# Fitting a helical minibinder to a bulb-type lectin domain

A protein surface that mixes aromatic rings, small aliphatic groups and charged side chains poses a problem of balance. Covering nonpolar atoms releases ordered water, but covering polar atoms removes hydrogen bonds that must then be replaced. Such a surface spans several strands and loops of our target, the bulb-type lectin domain-containing protein from Collybiopsis luxurians FD-317 M1.

Target sequence: MASSRTVNVSPSLSPPLVTSSSLATEGYSGLSMARTRPQTSTPTCTFTSKPTMSYVHPYGSTLPEDGVIGRGYGLISDSKRVTFVVTTSGDLQLIGDGRILWSVNGKNASFVKMQTDGNCCGYTPDGVAMWATQTNGNNHPYNLVCQNDGNLVVYEKGGVPVWASQTGGEIHD

The starting minibinder has 63 residues and meets the target with two helices: MSEREKLRIILEKRIRILRSAMKSMERFMEKHRNDGEPYRIMLANYLEPKGGFEGNERALKAL

Folding the sequences together gives this model.
């Protein structure tokens, strides 16, 4: 299914780096390629891997401003057909009807925070930013929403979209 | 300037980020402290940034 750009699934679509152009207060410190020897070798999922469909969703479909989800946790759309998860192996995945719609892979993600500065960021276990929507702003509240149509969207005040995975419409109904 | 000072700045920034995440989760847990499942789920989730925070603090103190 990758022949046509699966829908914005590109690990490099996340701003890999940093440079803080939009990570104002919580700081995107950048991922150093040369220093990425994450202990990938830490296969934390040694035989305790549970069925991959058993992620937990404490916020339902919406990560509210100030909300955080970590490995093993995610958001699930109201239809239950679309999930956004931080995988136990450190990837961010948006999954609809059993297929990956969008992802950030190989960056050692540990948690995602919908920040109070309007940016939504993913961080490694050591607090190094490895993904961000760059939606810093003052039109609060900001929310990250996992939608029935397959889109993952940051909205600012009034339901105005300011970032999207651009996978809307991939899931019909 | 010095490599030690550069590392200290990096560790301090990571510590602030991780502490911010922990405080956000603590607020969620306080709001749901009597709600059972949401509290327990977030308490488990909280271990992620907590471990990173402690590790960065140890590294900072070793400078």
């Amino acid at each position: 299914m990758a022949s046509s750009r699966t829908v914005n699934v590109s690990p490099s679509l996340s701003p890999p780096l940093v440079t803080s152009s939009s990570l104002a207060t919580e700081g995107y410190s950048g991922l150093s390629m040369a220093r990425t020897r994450p202990q990938t070798s830490t296969p934390t999922c040694t035989f305790t891997s549970k069925p991959t469909m058993s992620y937990v969703h404490p916020y339902g479909s919406t990560l509210p401003e100030d909300g955080v989800i970590g490995r093993g946790y995610g958001l699930i759309s109201d239809s239950k057909r679309v999930t956004f998860v931080v995988t136990t192996s450190g990837d961010l995945q948006l999954i609809g009807d059993g297929r990956i719609l969008w992802s950030v892979n190989g960056k050692n993600a540990s948690f995602v925070k919908m920040q109070t500065d309007g940016n939504c960021c993913g961080y490694t276990p050591d607090g190094v930013a490895m993904w961000a929507t760059q939606t810093n702003g003052n039109n609060h509240p900001y929310n990250l929403v996992c939608q029935n149509d397959g889109n993952l969207v940051v909205y600012e005040k009034g339901g105005v979209p300011v970032w999207a995975s651009q996978t809307g419409g991939e899931i019909h109904d | 300037m010095s490599e030690r000072e550069k590392l200290r700045i990096i560790l301090e920034k990571r510590i602030r980020i991780l502490r911010s995440a922990m405080k956000s989760m603590e607020r969620f847990m306080e709001k749901h402290r009597n709600d059972g499942e949401p509290y327990r789920i977030m308490l488990a989730n909280y271990l992620e940034p907590k471990g990173g925070f402690e590790g960065n603090e140890r590294a900072l103190k070793a400078l």

However reasonable they look, all the structures and binding effects here come from computation, not measurement. Each candidate is made from the best design so far, the incumbent, and compared with it.

## 1. A21L

Ala21, on the binder's first helix, rests against target Phe111. Enlarging it to leucine is predicted to be neutral, and the incumbent stays. Leu21 also reaches target Val68, Lys113 and Tyr123, but binder Leu18 loses Phe111 and binder Ser24 loses a hydrogen bond to the backbone of target Asp66. Gains and losses may cancel.

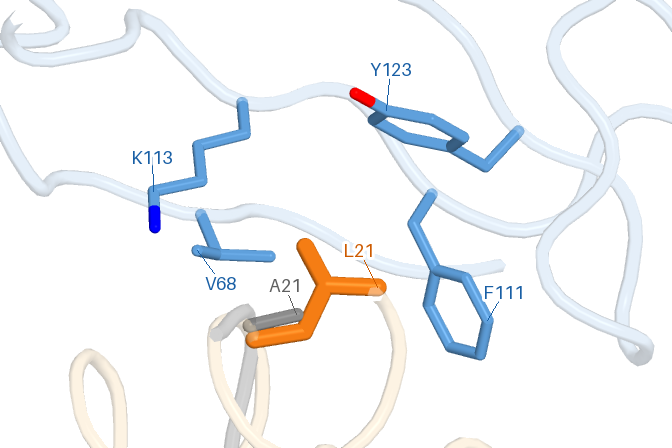
A21L is shown with the old side chain in gray, the new one in orange, and target Val68, Phe111, Lys113 and Tyr123 in blue. These views use one predicted model apiece and draw its polar contacts as dashes; the discussion ignores those that don't recur across predictions.

## 2. R14L

Binder Arg14, earlier on the same helix, lies against target Val128. With leucine here, the candidate is predicted to bind much more weakly. It cannot be placed reliably on the target, so we can only guess that arginine's reach or charge matters.

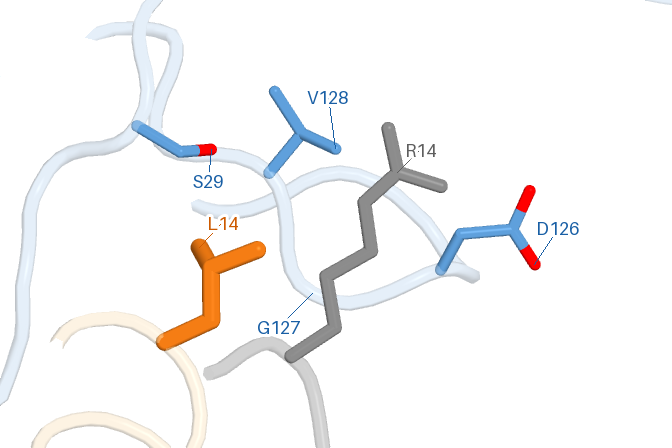
R14L is overlaid on the earlier design's pose, near target Asp126, Gly127 and Val128.

## 3. S20P

Proline replaces binder Ser20, a first-helix residue that hydrogen bonds to target Glu26 and Lys113. The mutation is predicted to be deleterious. Pro20 only grazes Lys113, the binder moves, and its Arg14 leaves target Val128. Proline lacks both a hydroxyl and a backbone amide hydrogen, so it probably disturbs the helix as well as the interface.

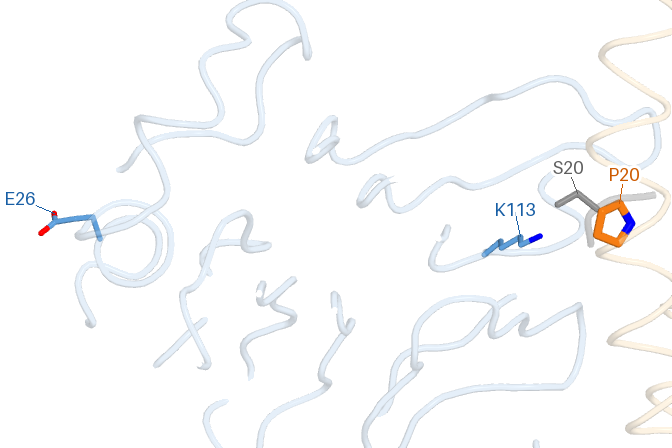
S20P appears beside target Glu26 and Lys113.

## 4. R14F

This candidate swaps binder Arg14, the partner of target Val128, for phenylalanine. Far weaker binding is predicted, and no dependable arrangement of the complex emerges. Since neither an aliphatic nor an aromatic group substitutes for arginine, hydrophobicity alone seems insufficient here.

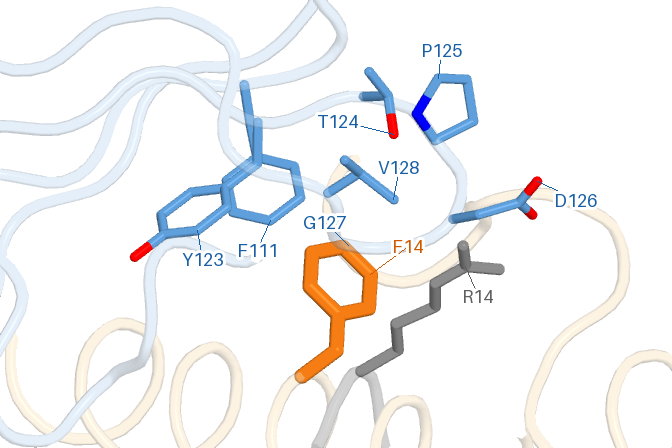
R14F is laid onto the earlier design's pose, with target Phe111 and Tyr123 through Val128.

## 5. S24R

Binder Ser24, on the first helix, hydrogen bonds to target Asp66 and Lys113 and touches Val68. An arginine in its place is predicted to be very harmful. The modelled complex is too uncertain to supply new contacts. Although Asp66 offers an opposite charge, the long cation may be crowded or repelled by Lys113.

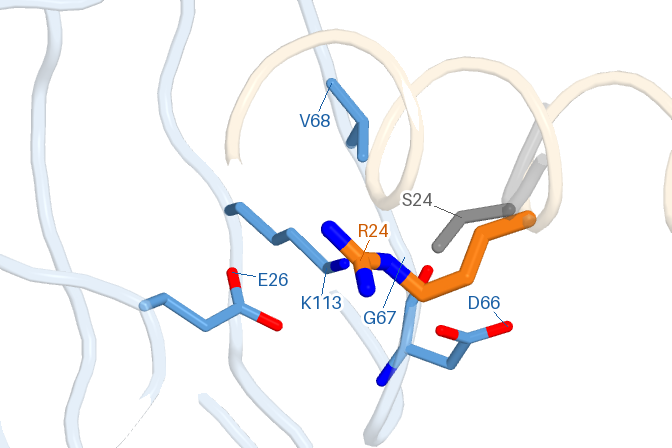
S24R is superposed on the earlier design's pose, among target Asp66, Val68 and Lys113.

## 6. S24V

The same Ser24 now becomes valine, which has no hydroxyl to offer target Asp66 or Lys113. This candidate is predicted to bind more tightly and becomes the incumbent.

Val24 keeps the contact with target Val68, and the binder resettles so that its Ile17 and Met25 meet target Phe111. Binder Arg27 gives up its salt bridge to Asp66, and binder Ile41 leaves target Tyr73. Nonpolar burial plausibly outweighs these losses, since exposed polar groups can bond with water instead.

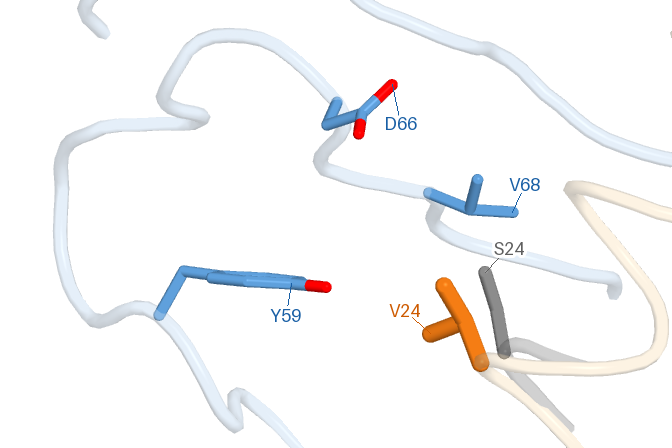
S24V is shown with the old binder laid onto the new pose, near target Tyr59, Asp66 and Val68.

## 7. I17W

On the incumbent's first helix, Ile17 lies against target Phe111 and Tyr123. Tryptophan here is predicted to be strongly deleterious. It retains Tyr123 but exchanges Phe111 for target Gln115, suggesting that the indole is too large to sit where isoleucine does.

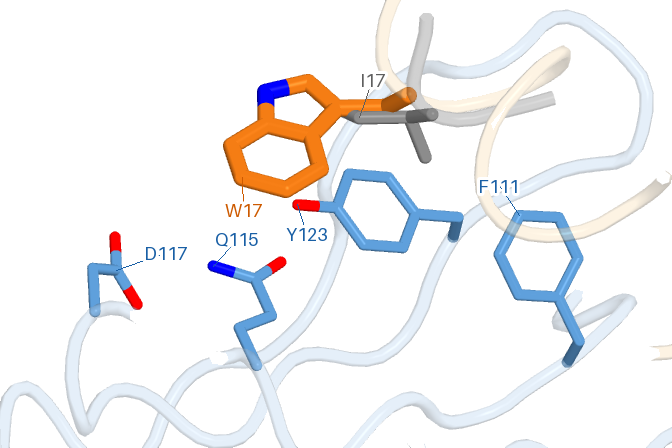
I17W is drawn with target Phe111, Gln115, Asp117 and Tyr123.

## 8. S20G+A21V+I41V

Binder Ser20 hydrogen bonds to target Lys113, binder Ala21 touches target Val68 and Phe111, and Ile41 on the second helix brushes target Arg71. With all three mutated, the candidate is predicted to bind much more weakly.

Gly20 scarcely reaches Lys113, Val21 keeps alanine's partners, and Val41 meets target Val56 and Tyr73. The binder moves, separating its Met25 from Phe111 and its Phe28 from target Tyr59. Glycine and valine both favor helices less than alanine does, but this comparison cannot apportion the damage.

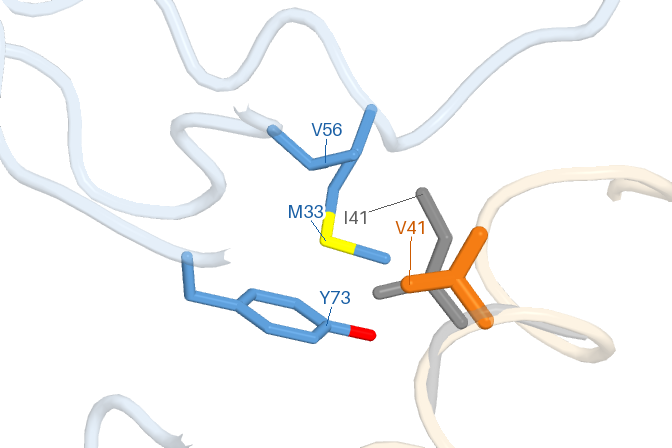
I41V is shown near target Met33, Val56 and Tyr73, with the old binder laid onto the new pose.

## 9. L18I+A21M+N45W

On the first helix, Leu18 contacts target Phe111, Asp126 and Gly127, while Ala21 faces target Val68 and Phe111. On the second, Asn45 hydrogen bonds to the backbone of target Arg71. Their joint replacement is predicted to be highly harmful.

Ile18 keeps the same neighbors, Met21 extends to target Ile69 and Gly70, and Trp45 lies against target Arg71, Gly72 and Thr88. The added bulk may displace the binder, whose Met25 and Phe28 lose target Phe111 and Tyr59 respectively, though no single mutation can be blamed.

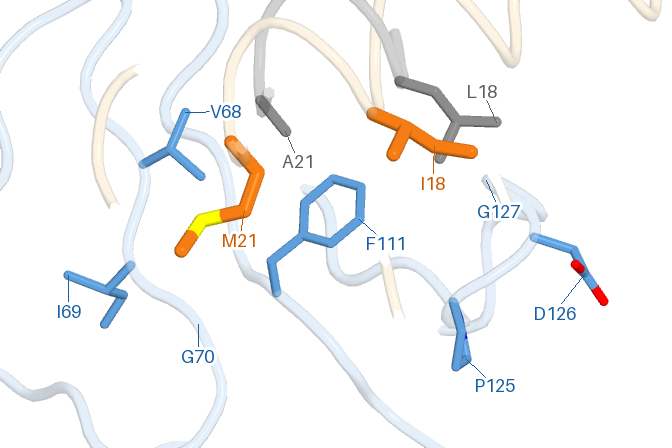
L18I+A21M is shown with target Val68, Ile69, Gly70, Phe111, Asp126 and Gly127.

## 10. I17V

Valine shortens binder Ile17, the neighbor of target Phe111 and Tyr123, by one carbon. The mutation is predicted to be harmless, but it is not carried forward. Val17 still touches both rings, so the missing carbon appears dispensable.

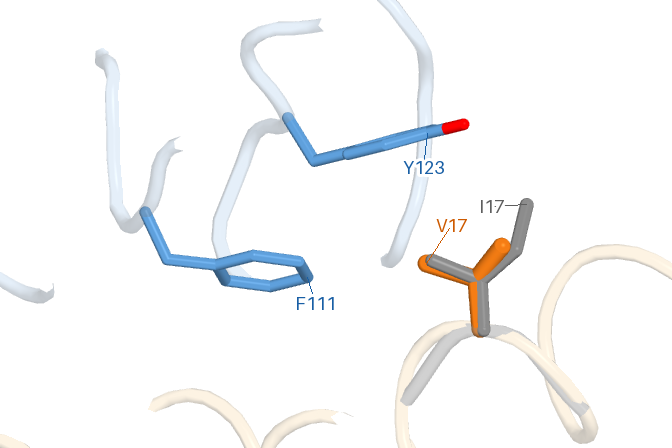
I17V appears against target Phe111 and Tyr123.

## 11. F28Y+E48V+G52L

Phe28 on the first helix contacts target Pro58 and Tyr59. On the second helix, Glu48 forms a salt bridge with target Arg71 and touches Pro125, while Gly52 skims target Pro125 and Asp126. The triple mutant is predicted to bind far more weakly and has no trustworthy placement. Loss of the charge pair or crowding by the larger residues could be responsible, but the effects cannot be separated.

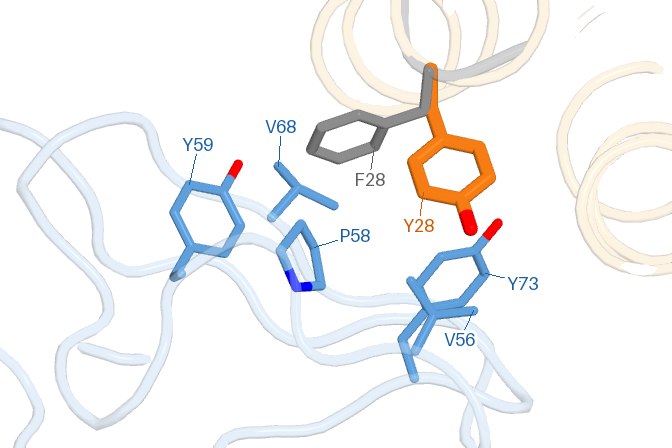
F28Y is overlaid on the earlier design's pose, near target Pro58, Tyr59 and Tyr73.

## 12. A21V

Binder Ala21, facing target Val68 and Phe111, now becomes valine on its own. This is predicted to be severely deleterious. Val21 has the same partners, but binder Met25 loses Phe111 as the second helix gains contacts with target Val56 and Tyr73.

This mutation could suffice to explain candidate 8. Because the larger leucine is tolerated in the starting design, the likely difficulty is valine's branching next to the backbone, although the two tests also differ at binder position 24.

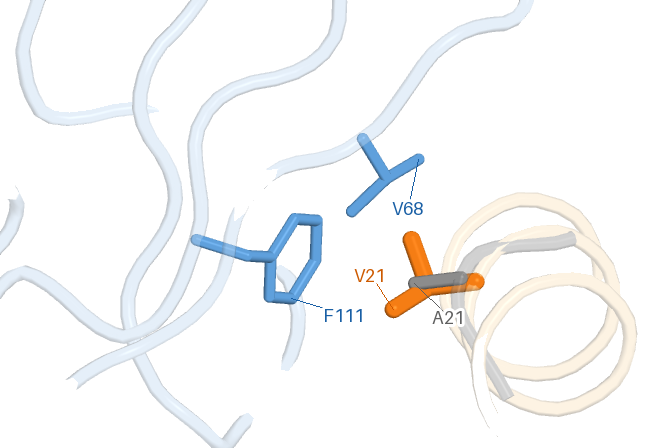
A21V is drawn beside target Val68 and Phe111.

## 13. N45I

Binder Asn45 leans on target Arg71 and hydrogen bonds to its backbone. The isoleucine variant is predicted to bind much more weakly. Ile45 touches target Arg71 and Tyr73 without that bond, and the binder repositions, drawing its Met25 off target Phe111 and its Phe28 off target Tyr59. Either the lost bond or the branched shape might account for this.

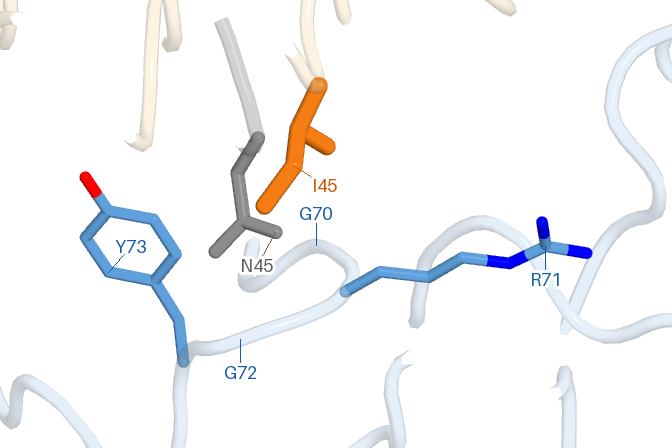
N45I is shown along target Gly70, Arg71, Gly72 and Tyr73.

## 14. F28I

Isoleucine replaces binder Phe28, whose ring meets Pro58 and Tyr59 in a target loop. The mutation is predicted to be beneficial and joins S24V in the incumbent. Ile28 preserves those contacts and adds target Tyr73, so a compact aliphatic group may fit this corner better than a flat ring.

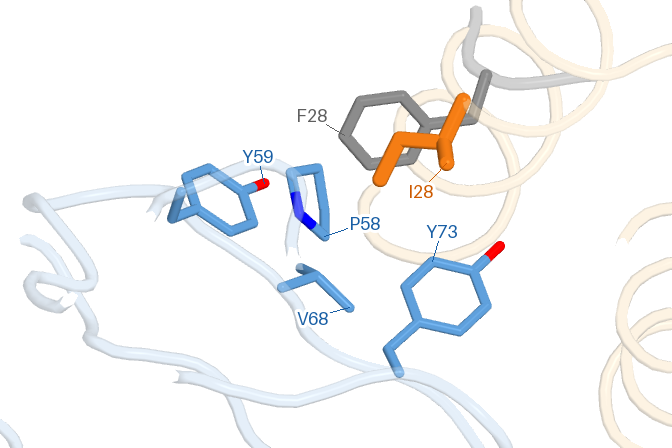
F28I appears among target Pro58, Tyr59, Val68 and Tyr73.

## 15. N45A+L47E+F53Y

These mutations all lie on the binder's second helix, where Asn45 contacts target Arg71, Leu47 has no lasting partner on the target, and Phe53 grazes target Pro125. Together they are predicted to be helpful, and all three enter the incumbent.

Ala45 nestles against target Gly70, Arg71 and Tyr73, while Glu47 and Tyr53 make no persistent target contact. Binder Ile41, Met42 and Pro49 gain target Val56, Pro58 and Phe111 respectively, although other contacts lapse, including that of binder Ile28 with Tyr73. Alanine may let the helix settle closer, but its contribution is not isolated.

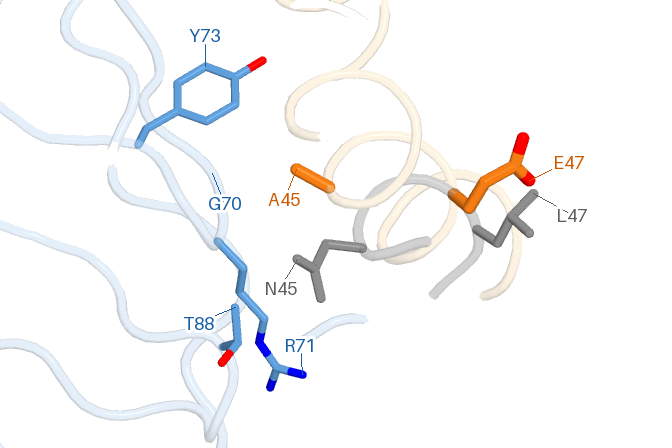
N45A+L47E is shown with target Gly70, Arg71, Tyr73 and Thr88.

## 16. A45I

The binder's new Ala45, set against target Gly70, Arg71 and Tyr73, becomes isoleucine. Much weaker binding is predicted. Ile45 retains only Arg71, and binder Pro38 and Ile41 both leave target Val56. Alanine has no side-chain hydrogen bond to lose, so branched bulk is the simpler inference for both this candidate and candidate 13.

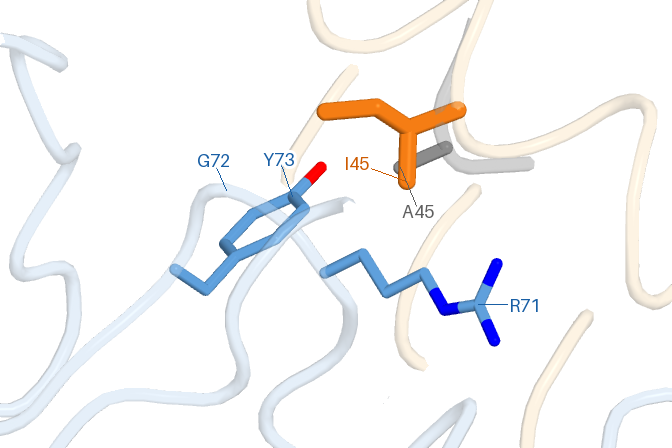
A45I is shown beside target Arg71, Gly72 and Tyr73, with the old binder laid onto the new pose.

## 17. L18H

Binder Leu18 sits against target Phe111, Asp126 and Gly127. Histidine at this position is predicted to be very harmful. Yet His18 keeps those neighbors and adds hydrogen bonds to the backbone of target Pro125 and Gly127, so the contacts do not explain the result. Perhaps stripping water from the polar ring costs more than the bonds repay.

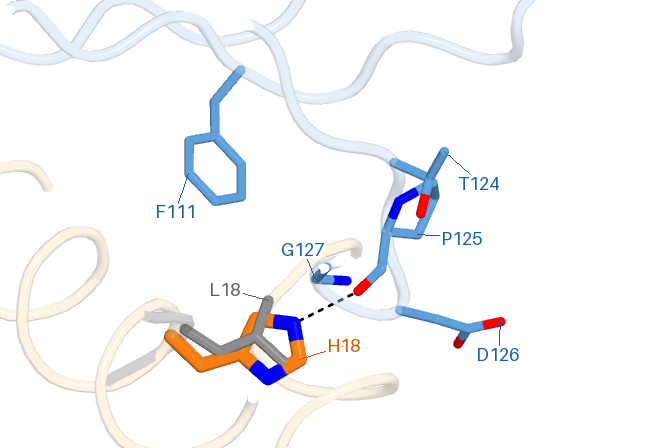
L18H is drawn with target Phe111, Pro125, Asp126 and Gly127.

## 18. P49K

Pro49, in the binder's second helix, rests on target Phe111. With lysine instead, the candidate is predicted to bind far more weakly. Lys49 only brushes target Val68, and the binder moves, breaking second-helix contacts with target Val56, Pro58 and Gly70. Proline may supply both a compact nonpolar face and a backbone geometry that positions this helix.

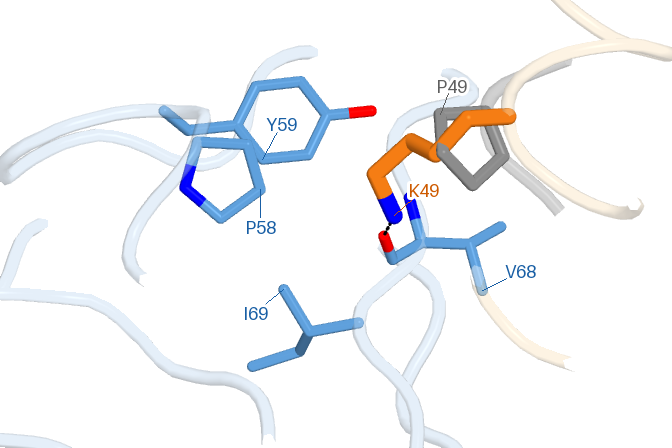
P49K is shown near target Pro58, Tyr59, Val68 and Ile69, with the old binder laid onto the new pose.

## 19. I17K

Lysine replaces binder Ile17 next to target Phe111 and Tyr123. The mutation is predicted to be deleterious. Lys17 holds Tyr123 but loses Phe111, as tryptophan does. Together with the neutral valine, this suggests a preference for a modest nonpolar group that touches both rings.

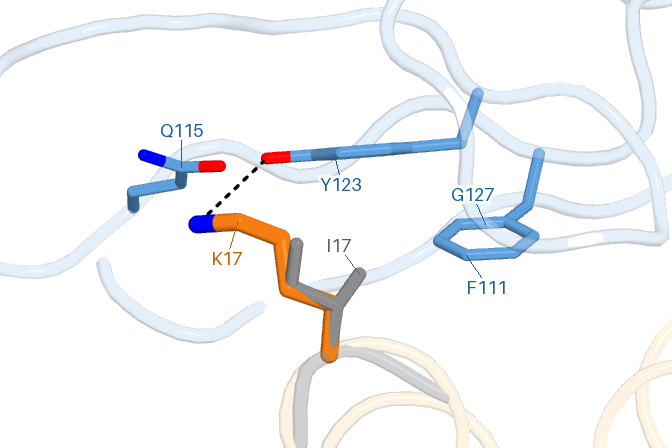
I17K appears with target Phe111, Gln115, Tyr123 and Gly127.

## What the target wants from a binder

The best design is candidate 15, which carries S24V+F28I+N45A+L47E+F53Y and is predicted to bind much more tightly than the starting minibinder, with a confidently modelled interface.

Final sequence: MSEREKLRIILEKRIRILRSAMKVMERIMEKHRNDGEPYRIMLAAYEEPKGGYEGNERALKAL

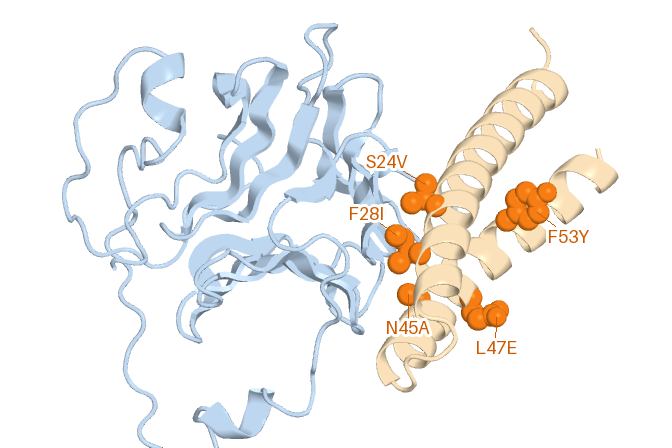
The whole final complex has the target in pale blue and the binder in pale orange, with the side chains of S24V+F28I+N45A+L47E+F53Y as orange spheres.

The predictions favor a first helix that lays compact nonpolar side chains across target Val68, Phe111 and Tyr123. On the binder, this means isoleucine or valine at 17, leucine at 18, alanine at 21 and valine at 24, with Met25 alongside. Binder Ile28 extends this face to target Pro58 and Tyr59. Polar residues also have a place, with binder Arg14 against target Val128 and binder Ser20 hydrogen bonded to target Lys113.

On the second helix, the predictions favor a small residue at 45, facing target Gly70, Arg71 and Tyr73, and proline at 49, facing target Phe111. Binder Pro38, Ile41 and Met42 cover target Val56, binder Glu48 pairs with target Arg71, and binder Asn56 bonds to the backbone of target Asp126. Their individual worth is untested, as is that of binder Glu47 and Tyr53.

The binder changes to avoid, by these predictions, are leucine or phenylalanine at 14, tryptophan or lysine at 17, histidine at 18, proline at 20, valine at 21, arginine at 24, isoleucine at 45 and lysine at 49. Extra bulk and extra hydrogen bonds bring no assured computed gain. This surface appears to prefer side chains that let both helices lie against it at once.